The starting design was a 118-residue nanobody directed at ComF operon protein 2 from Sporolactobacillus, possibly a single domain of that protein. Structures and outcomes here were all computed, and none was tested by experiment.

Target sequence: MIIHNMMEDAVKDILEKQWGNLSISCYCSECKMDVLAMSLNRLKPHYIRNRAGMMYTKANLMTEQSRATILTAIVESSKVVSAHPCHR

Starting nanobody: QVQLQESGGGLVQAGGSLRLSCAASGSISSIPYDGWYRQAPGKEREFVAAIVGDGITLYADSVKGRFTISRDNAKNTVYLQMNSLKPEDTAVYYCAVLVGVGTYDLYWGQGTQVTVSS

Computed backbone of the complex, before any changes:
């Protein structure tokens, strides 16, 4: 049985697209993963376990409200990671 | 409760400029996201620009280099400077703000019409 948090896919997609626009002290993959993890911890999860739930949840996560909320969490997390990078 | 008041729309010739304003009022603790969106007749609403956090700006590819988003935090007002306007920029422009008090909700303005004639 596999349960999946659909927010992981949504945040990863937006983070990949916006990574170069973030004002962060280190752009390495470890810092990117720290931003991803911290962003996910600031956001409400959307767990699913079947394909019908996946399609419905994906559609809801692509609303402008969801995108704005996710981007805000990413920006806030990037400030924290920039101040305290995991490998410095 | 948040109220948004948009202004600055109108009719302009191609190549011209307009400046849109969106003033937010009401019970506002912080605005971590200010955005502009547009909807042309028969099309879906599309993202135009956003200013996030301390001033990270994002633009749709179709408006990069022509549009500039900015914010006056003292007035809780976001601006969209639109230069080199094209007929394809014709749309109703909506501002949208995220208000961060416990739960985040995206608030929308009523829209302001921008018409670019050839």
């Amino acid at each position: 049985m596999i349960i999946h948090n659909m927010m992981e896919d949504a945040v990863k997609d937006i983070l990949e697209k916006q990574w170069g626009n973030l004002s962060i002290s280190c752009y390495c993959s470890e810092c990117k993963m720290d931003v991803l993890a911290m962003s996910l911890n600031r956001l409400k999860p959307h767990y699913i376990r079947n394909r019908a739930g996946m399609m419905y949840t994906k559609a809801n996560l692509m609303t402008e409200q969801s995108r704005a909320t996710i981007l805000t969490a990413i920006v806030e997390s990037s400030k924290v990671v920039s101040a305290h990078p995991c490998h410095r | 409760q948040v109220q948004l008041q948009e202004s600055g729309g109108g009719l302009v010739q191609a190549g011209g400029s307009l400046r849109l304003s969106c003033a937010a009022s009401g019970s506002i603790s912080s605005i971590p996201y200010d955005g502009w969106y547009r909807q042309a007749p028969g099309k879906e609403r599309e993202f135009v620009a956003a200013i996030v956090g301390d001033g990270i700006t994002l633009y749709a590819d179709s408006v990069k280099g022509r549009f500039t988003i900015s914010r006056d935090n003292a007035k809780n007002t976001v601006y969209l400077q639109m230069n080199s306007l094209k007929p394809e920029d014709t749309a109703v422009y909506y501002c949208a703000v995220l208000v961060g008090v416990g739960t985040y909700d995206l608030y929308w303005g009523q829209g302001t019409q921008v018409t670019v004639s050839s």

Numbering runs sequentially along each chain, without an antibody numbering scheme. The nanobody sat on a mostly helical surface. In CDR1, Pro32 rested on target Thr72 and Tyr33 on Ala68. In CDR2, Val52, Ile56 and Leu58 covered target Leu71, Val75, Gln18 and Asn21, while Asp54 formed a salt bridge with Lys79. In CDR3, Leu98 met target Ala68, Leu106 lay against Glu64 and Gln65, and Tyr104 made a backbone hydrogen bond to Gln65. Framework Tyr37 and Trp108 also touched target Glu64.

Each mutant was built from and compared with the parent, meaning the best design up to that point. Replacements always refer to the nanobody.

## Mutant 1

G55D and I56Q, in CDR2, were together expected to help. Gly55 had made no steady contact, whereas Asp55 took over the salt bridge to target Lys79 from Asp54. Gln56 kept isoleucine's contact with target Val75, reached Leu22 and hydrogen-bonded to the backbone of Asn21 and Ser23. An amide plausibly suits this exposed backbone, though neither replacement was tested alone. This mutant became the parent.

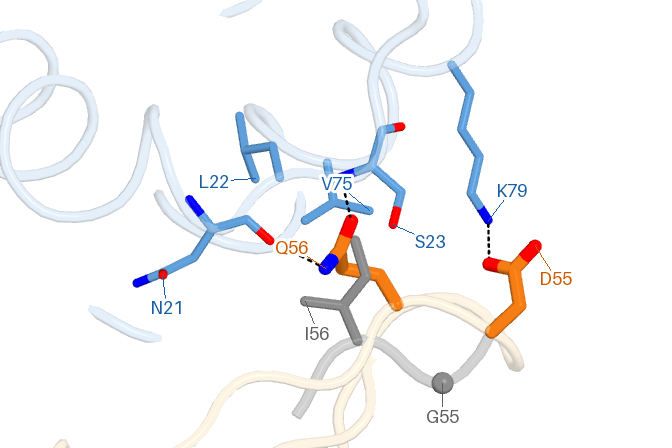
I56Q and G55D near target Asn21, Leu22, Ser23, Val75 and Lys79, with old side chains gray, new ones orange and target residues blue. Here and below, any dashes link polar atoms that lie close in one sampled model; some don't hold up in repeat predictions, and the text doesn't count them.

## Mutant 2

L98E, Y104F and L106F, in CDR3, gave what was expected to be a weaker binder. No reliable pose emerged. Leu98 had rested on target Ala68, Leu106 had met Glu64 and Gln65, and Tyr104 had only grazed the surface. A charge facing alanine may have been costly, but the effects could not be separated.

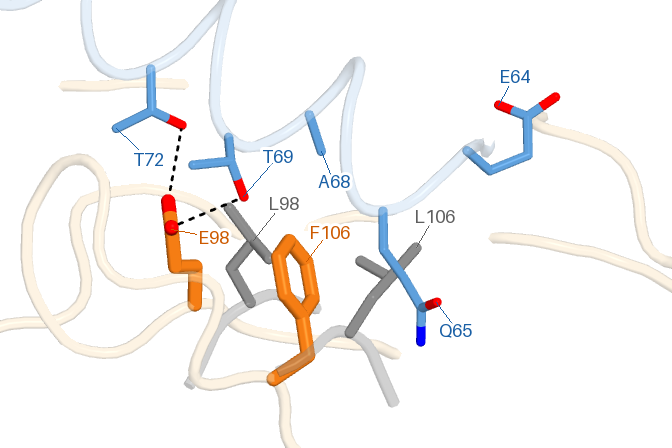
L106F and L98E beside target Glu64, Gln65, Ala68, Thr69 and Thr72.

## Mutant 3

D55I alone was expected to hurt. The salt bridge to target Lys79 disappeared, and isoleucine found no steady contact in its place. An acid apparently suited this CDR2 position better than a branched hydrocarbon.

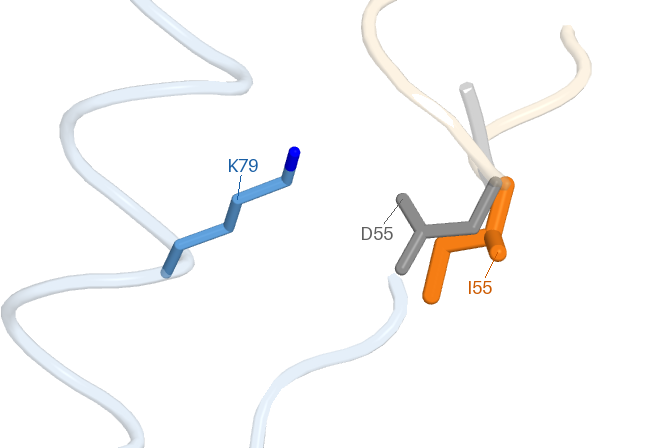
D55I near target Lys79.

## Mutant 4

With G53Y in CDR2, binding was expected to weaken. Gly53 had just brushed target Lys79, and the mutant could not be placed with confidence. The ring may have crowded the site or disturbed the loop.

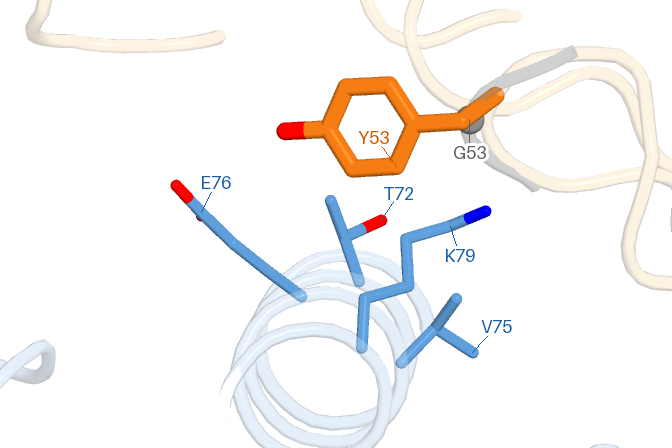
G53Y beside target Thr72, Val75, Glu76 and Lys79.

## Mutant 5

L106Y was expected to make little difference. Tyrosine lay against target Glu64 and Gln65 as leucine had, although the backbone hydrogen bond to Gln65 was gone. This CDR3 position seemed to tolerate a ring without profiting from it, and Leu106 stayed.

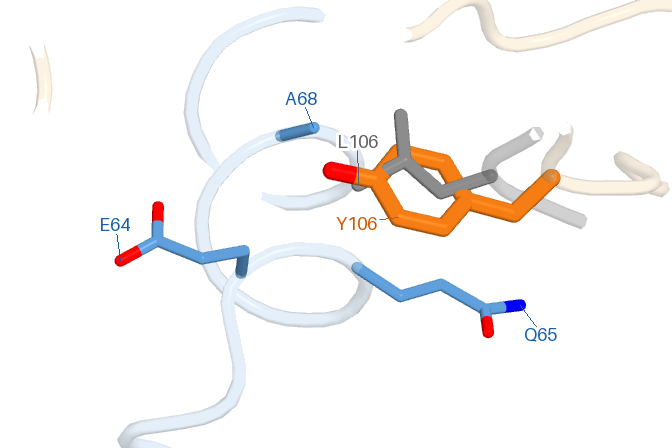
L106Y against target Glu64, Gln65 and Ala68.

## Mutant 6

The combination of D55G, L58Y and D105N was expected to hurt badly. It yielded no trustworthy pose. Glycine removed the acid that had paired with target Lys79, and tyrosine brought a ring and hydroxyl to where leucine had met Asn21 and Leu71. Either could have mattered, while Asp105 in CDR3 had scarcely touched target Gln65.

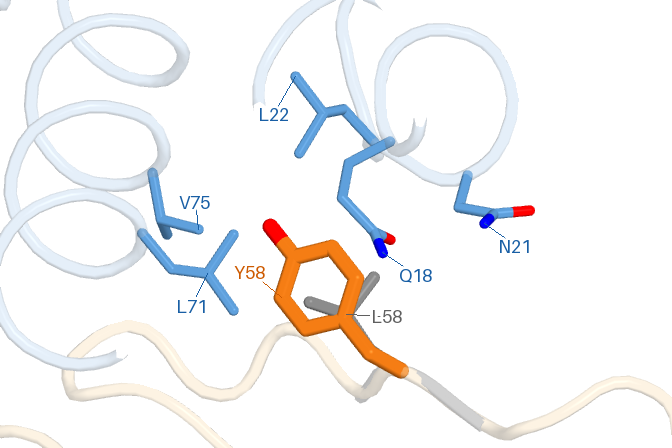
L58Y near target Gln18, Asn21, Leu22, Leu71 and Val75, with the mutant overlaid on the parent's pose.

## Mutant 7

Y33N, L58K and D105L made a mutant expected to be a much weaker binder. Its placement was also uncertain. Tyr33 had covered target Ala68 and Leu58 had touched Asn21 and Leu71, so polar or charged side chains there probably sacrificed nonpolar packing. The share of each replacement, including the one at peripheral position 105, was unknown.

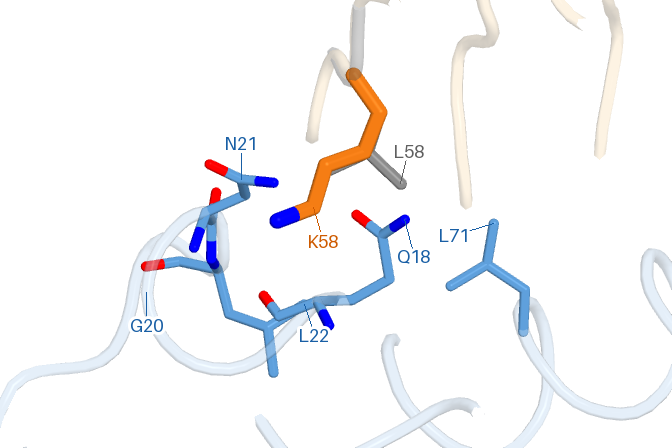
L58K near target Gln18, Asn21, Leu22 and Leu71, with the mutant overlaid on the parent's pose.

## Mutant 8

Pairing P32Y with D105T was expected to hurt. Tyr32 kept proline's contact with target Thr72 and extended to Glu76, while Thr105 grazed Gln65 as aspartate had. These contacts did not explain the decline.

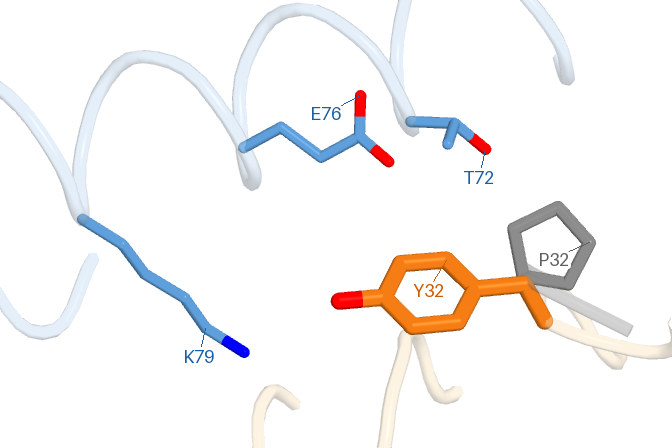
P32Y beside target Thr72, Glu76 and Lys79.

## Mutant 9

V52I, in CDR2, was expected to give a stronger binder. In the parent, valine touched target Thr72 and Val75. Isoleucine kept both and reached Leu71, which nanobody Tyr33 now also contacted. The extra carbon probably filled out this nonpolar patch while preserving valine's branched shape. This mutant became the parent.

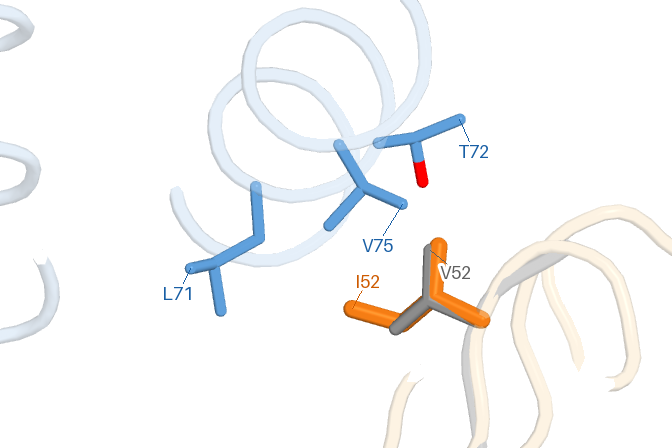
V52I against target Leu71, Thr72 and Val75.

## Mutant 10

Y104P was expected to leave binding about the same. Both side chains only skimmed target Gln65 and Thr69, suggesting that the CDR3 ring had contributed little. The parent was kept.

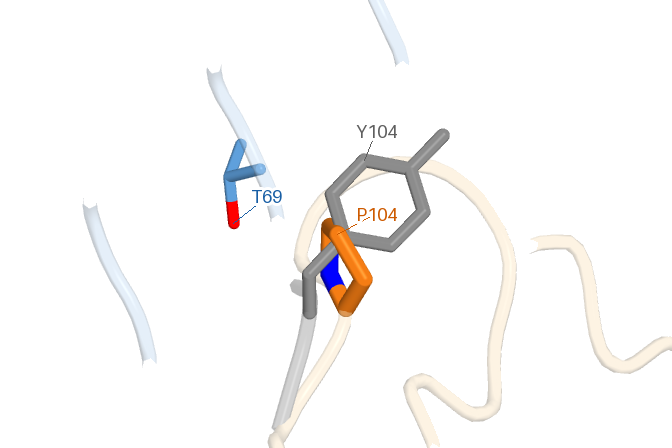
Y104P near target Thr69.

## Mutant 11

Together, P32S, I52P and L98I were expected to weaken binding greatly. No dependable pose was found. The old residues had all been packed against the target: Pro32 on Thr72, Ile52 on Leu71, Thr72 and Val75, and Leu98 on Ala68. Proline at 52 was a plausible culprit, being shorter and constraining the backbone, but it was not isolated.

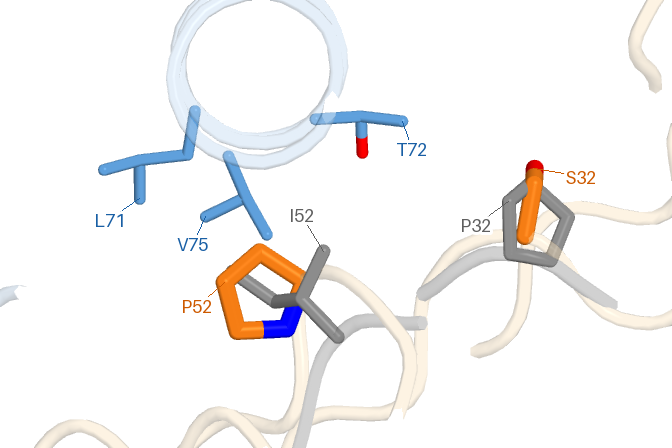
I52P and P32S near target Leu71, Thr72 and Val75, with the mutant overlaid on the parent's pose.

## Mutant 12

L58F, Y104P and D105R were jointly expected to help. Phe58 kept leucine's contacts with target Gln18, Asn21 and Leu71 and added Leu22 and Val75. Pro104 and Arg105 remained at the fringe, like their predecessors. The gain came despite losing the contact of nanobody Tyr33 with Leu71, and both the Gly53 backbone hydrogen bond and the Asp55 salt bridge to Lys79.

Since Y104P alone had been neutral, broader nonpolar coverage by Phe58 was a likely explanation, though Arg105 could have contributed. This mutant became the parent.

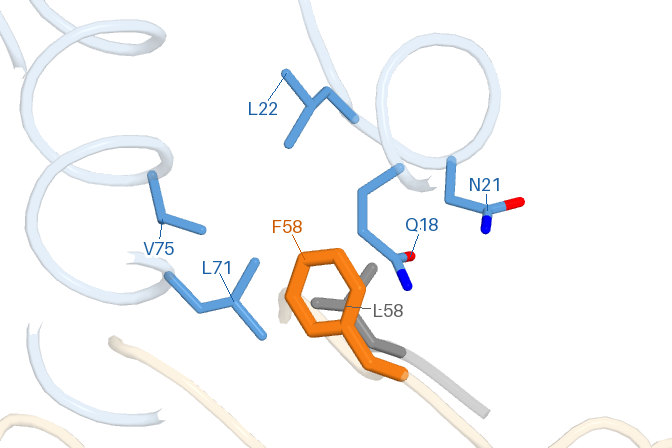
L58F against target Gln18, Asn21, Leu22, Leu71 and Val75.

## Mutant 13

Q56F, T103V and P104F were expected to yield a weaker binder. Phe56 lay against target Ser23, Val75 and Lys79, but gave up glutamine's contact with Leu22 and its hydrogen bonds to Ser23. In CDR3, Val103 lost threonine's faint contact with target Lys44, and Phe104 stayed marginal. The missing hydrogen bonds were the most evident possible cause.

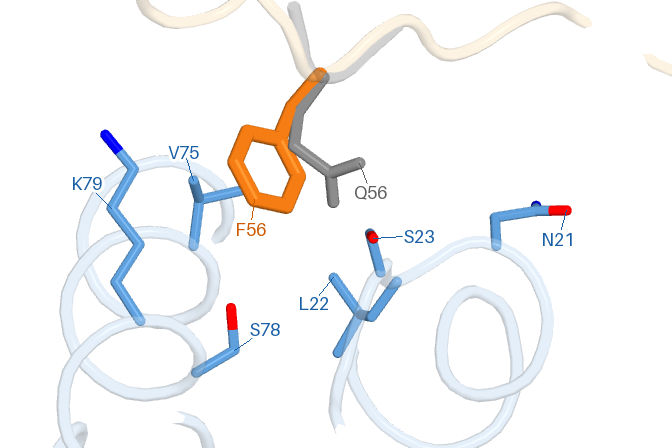
Q56F among target Asn21, Leu22, Ser23, Val75, Ser78 and Lys79.

## Mutant 14

Little change was expected from P32K, G53R and V101I. Lys32 traded proline's packing on target Thr72 for a salt bridge with Glu76, which Arg53 only brushed. Position 101 in CDR3 had no steady contact either way. Nanobody Leu98 gained target Thr69 while Gln56 lost Leu22, so gains and losses may have cancelled. The parent stayed.

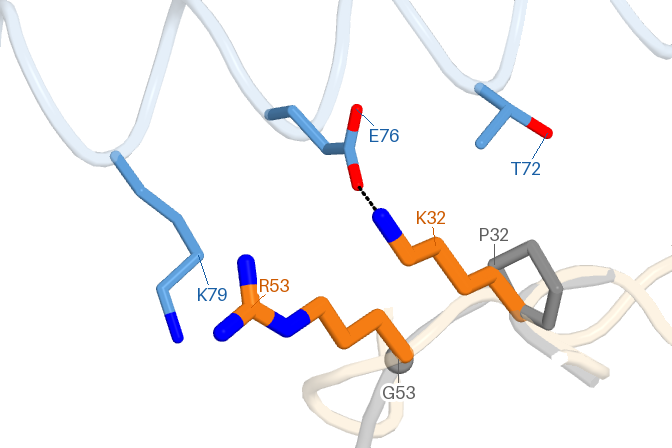
P32K and G53R near target Thr72, Glu76 and Lys79.

## Mutant 15

By itself, I52T was expected to hurt severely. Threonine held on to target Val75 but lost Leu71 and Thr72, and nanobody Gln56 came away from Leu22 and Val75. A shorter, polar side chain probably left the patch underfilled and unsettled the rest of CDR2.

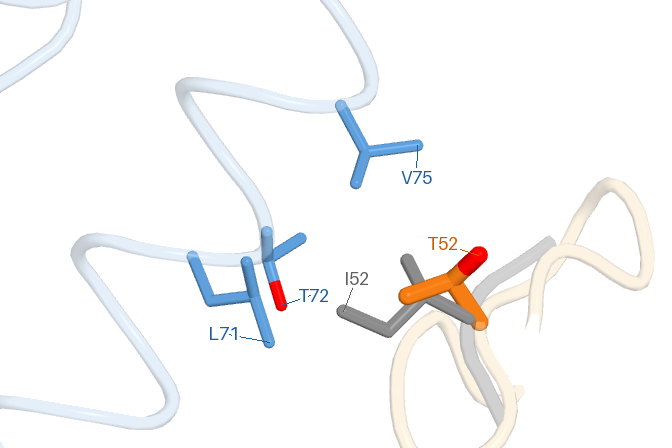
I52T beside target Leu71, Thr72 and Val75.

## Mutant 16

P32K and G53R with G102E were expected neither to help nor to hurt. Lys32 again left target Thr72 for a salt bridge with Glu76. Arg53 also paired with Glu76 and lay against Lys79, which glycine had barely reached. Glu102 in CDR3 lost glycine's slight contact with target Lys44. Elsewhere, nanobody Asp55 regained its bridge to Lys79, Leu98 gained Thr69 and Gln56 lost Leu22. The added ion pairs may have been too exposed to water to pay off, and the parent was retained.

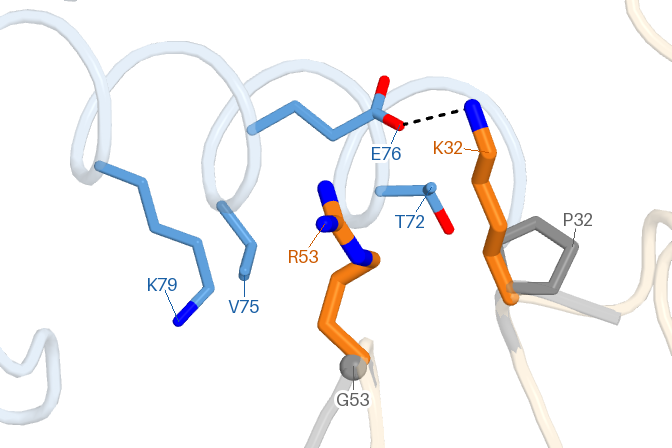
P32K and G53R near target Thr72, Val75, Glu76 and Lys79.

## The final design

Mutant 12 was the best overall, carrying V52I, G55D, I56Q, L58F, Y104P and D105R. It was expected to be a much stronger binder than the start, with moderate confidence in the modelled interface.

Final nanobody: QVQLQESGGGLVQAGGSLRLSCAASGSISSIPYDGWYRQAPGKEREFVAAIIGDDQTFYADSVKGRFTISRDNAKNTVYLQMNSLKPEDTAVYYCAVLVGVGTPRLYWGQGTQVTVSS

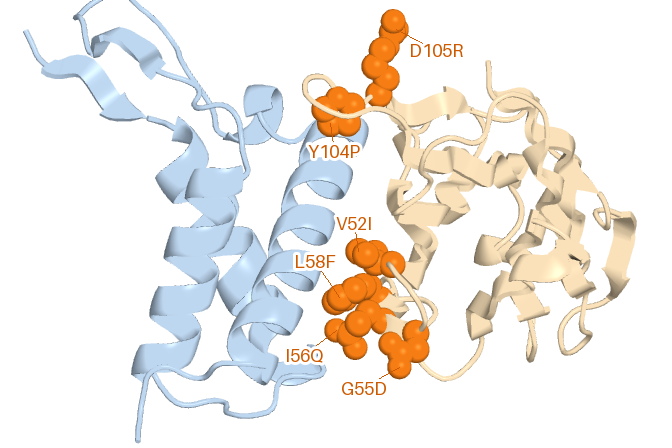
The final complex, with the target pale blue, the nanobody pale orange and side chains that differ from the start as orange spheres.

## What this target wants

The predictions favored CDR2 covering the nonpolar patch formed by target Leu22, Leu71 and Val75. The clearest preference was at nanobody position 52, where isoleucine beat valine and threonine fared far worse. With less certainty, they favored phenylalanine at 58 and, at 56, a glutamine able to hydrogen-bond to target Ser23. Aspartate at 55 beat isoleucine, although its salt bridge was absent from the final model.

Nanobody Pro32, Tyr33, Leu98 and Leu106, with framework Tyr37 and Trp108, supplied the remaining packing on target Thr72, Ala68, Gln65 and Glu64. Positions 101 to 105 made little direct contact in the final design, and extra salt bridges to target Glu76 brought no predicted gain.

The predictions argued against a short or polar residue at 52 and against tyrosine at 53. On the weaker evidence of combined replacements, they also disfavored tyrosine or lysine at 58, phenylalanine at 56, and polar or charged residues at 33 and 98.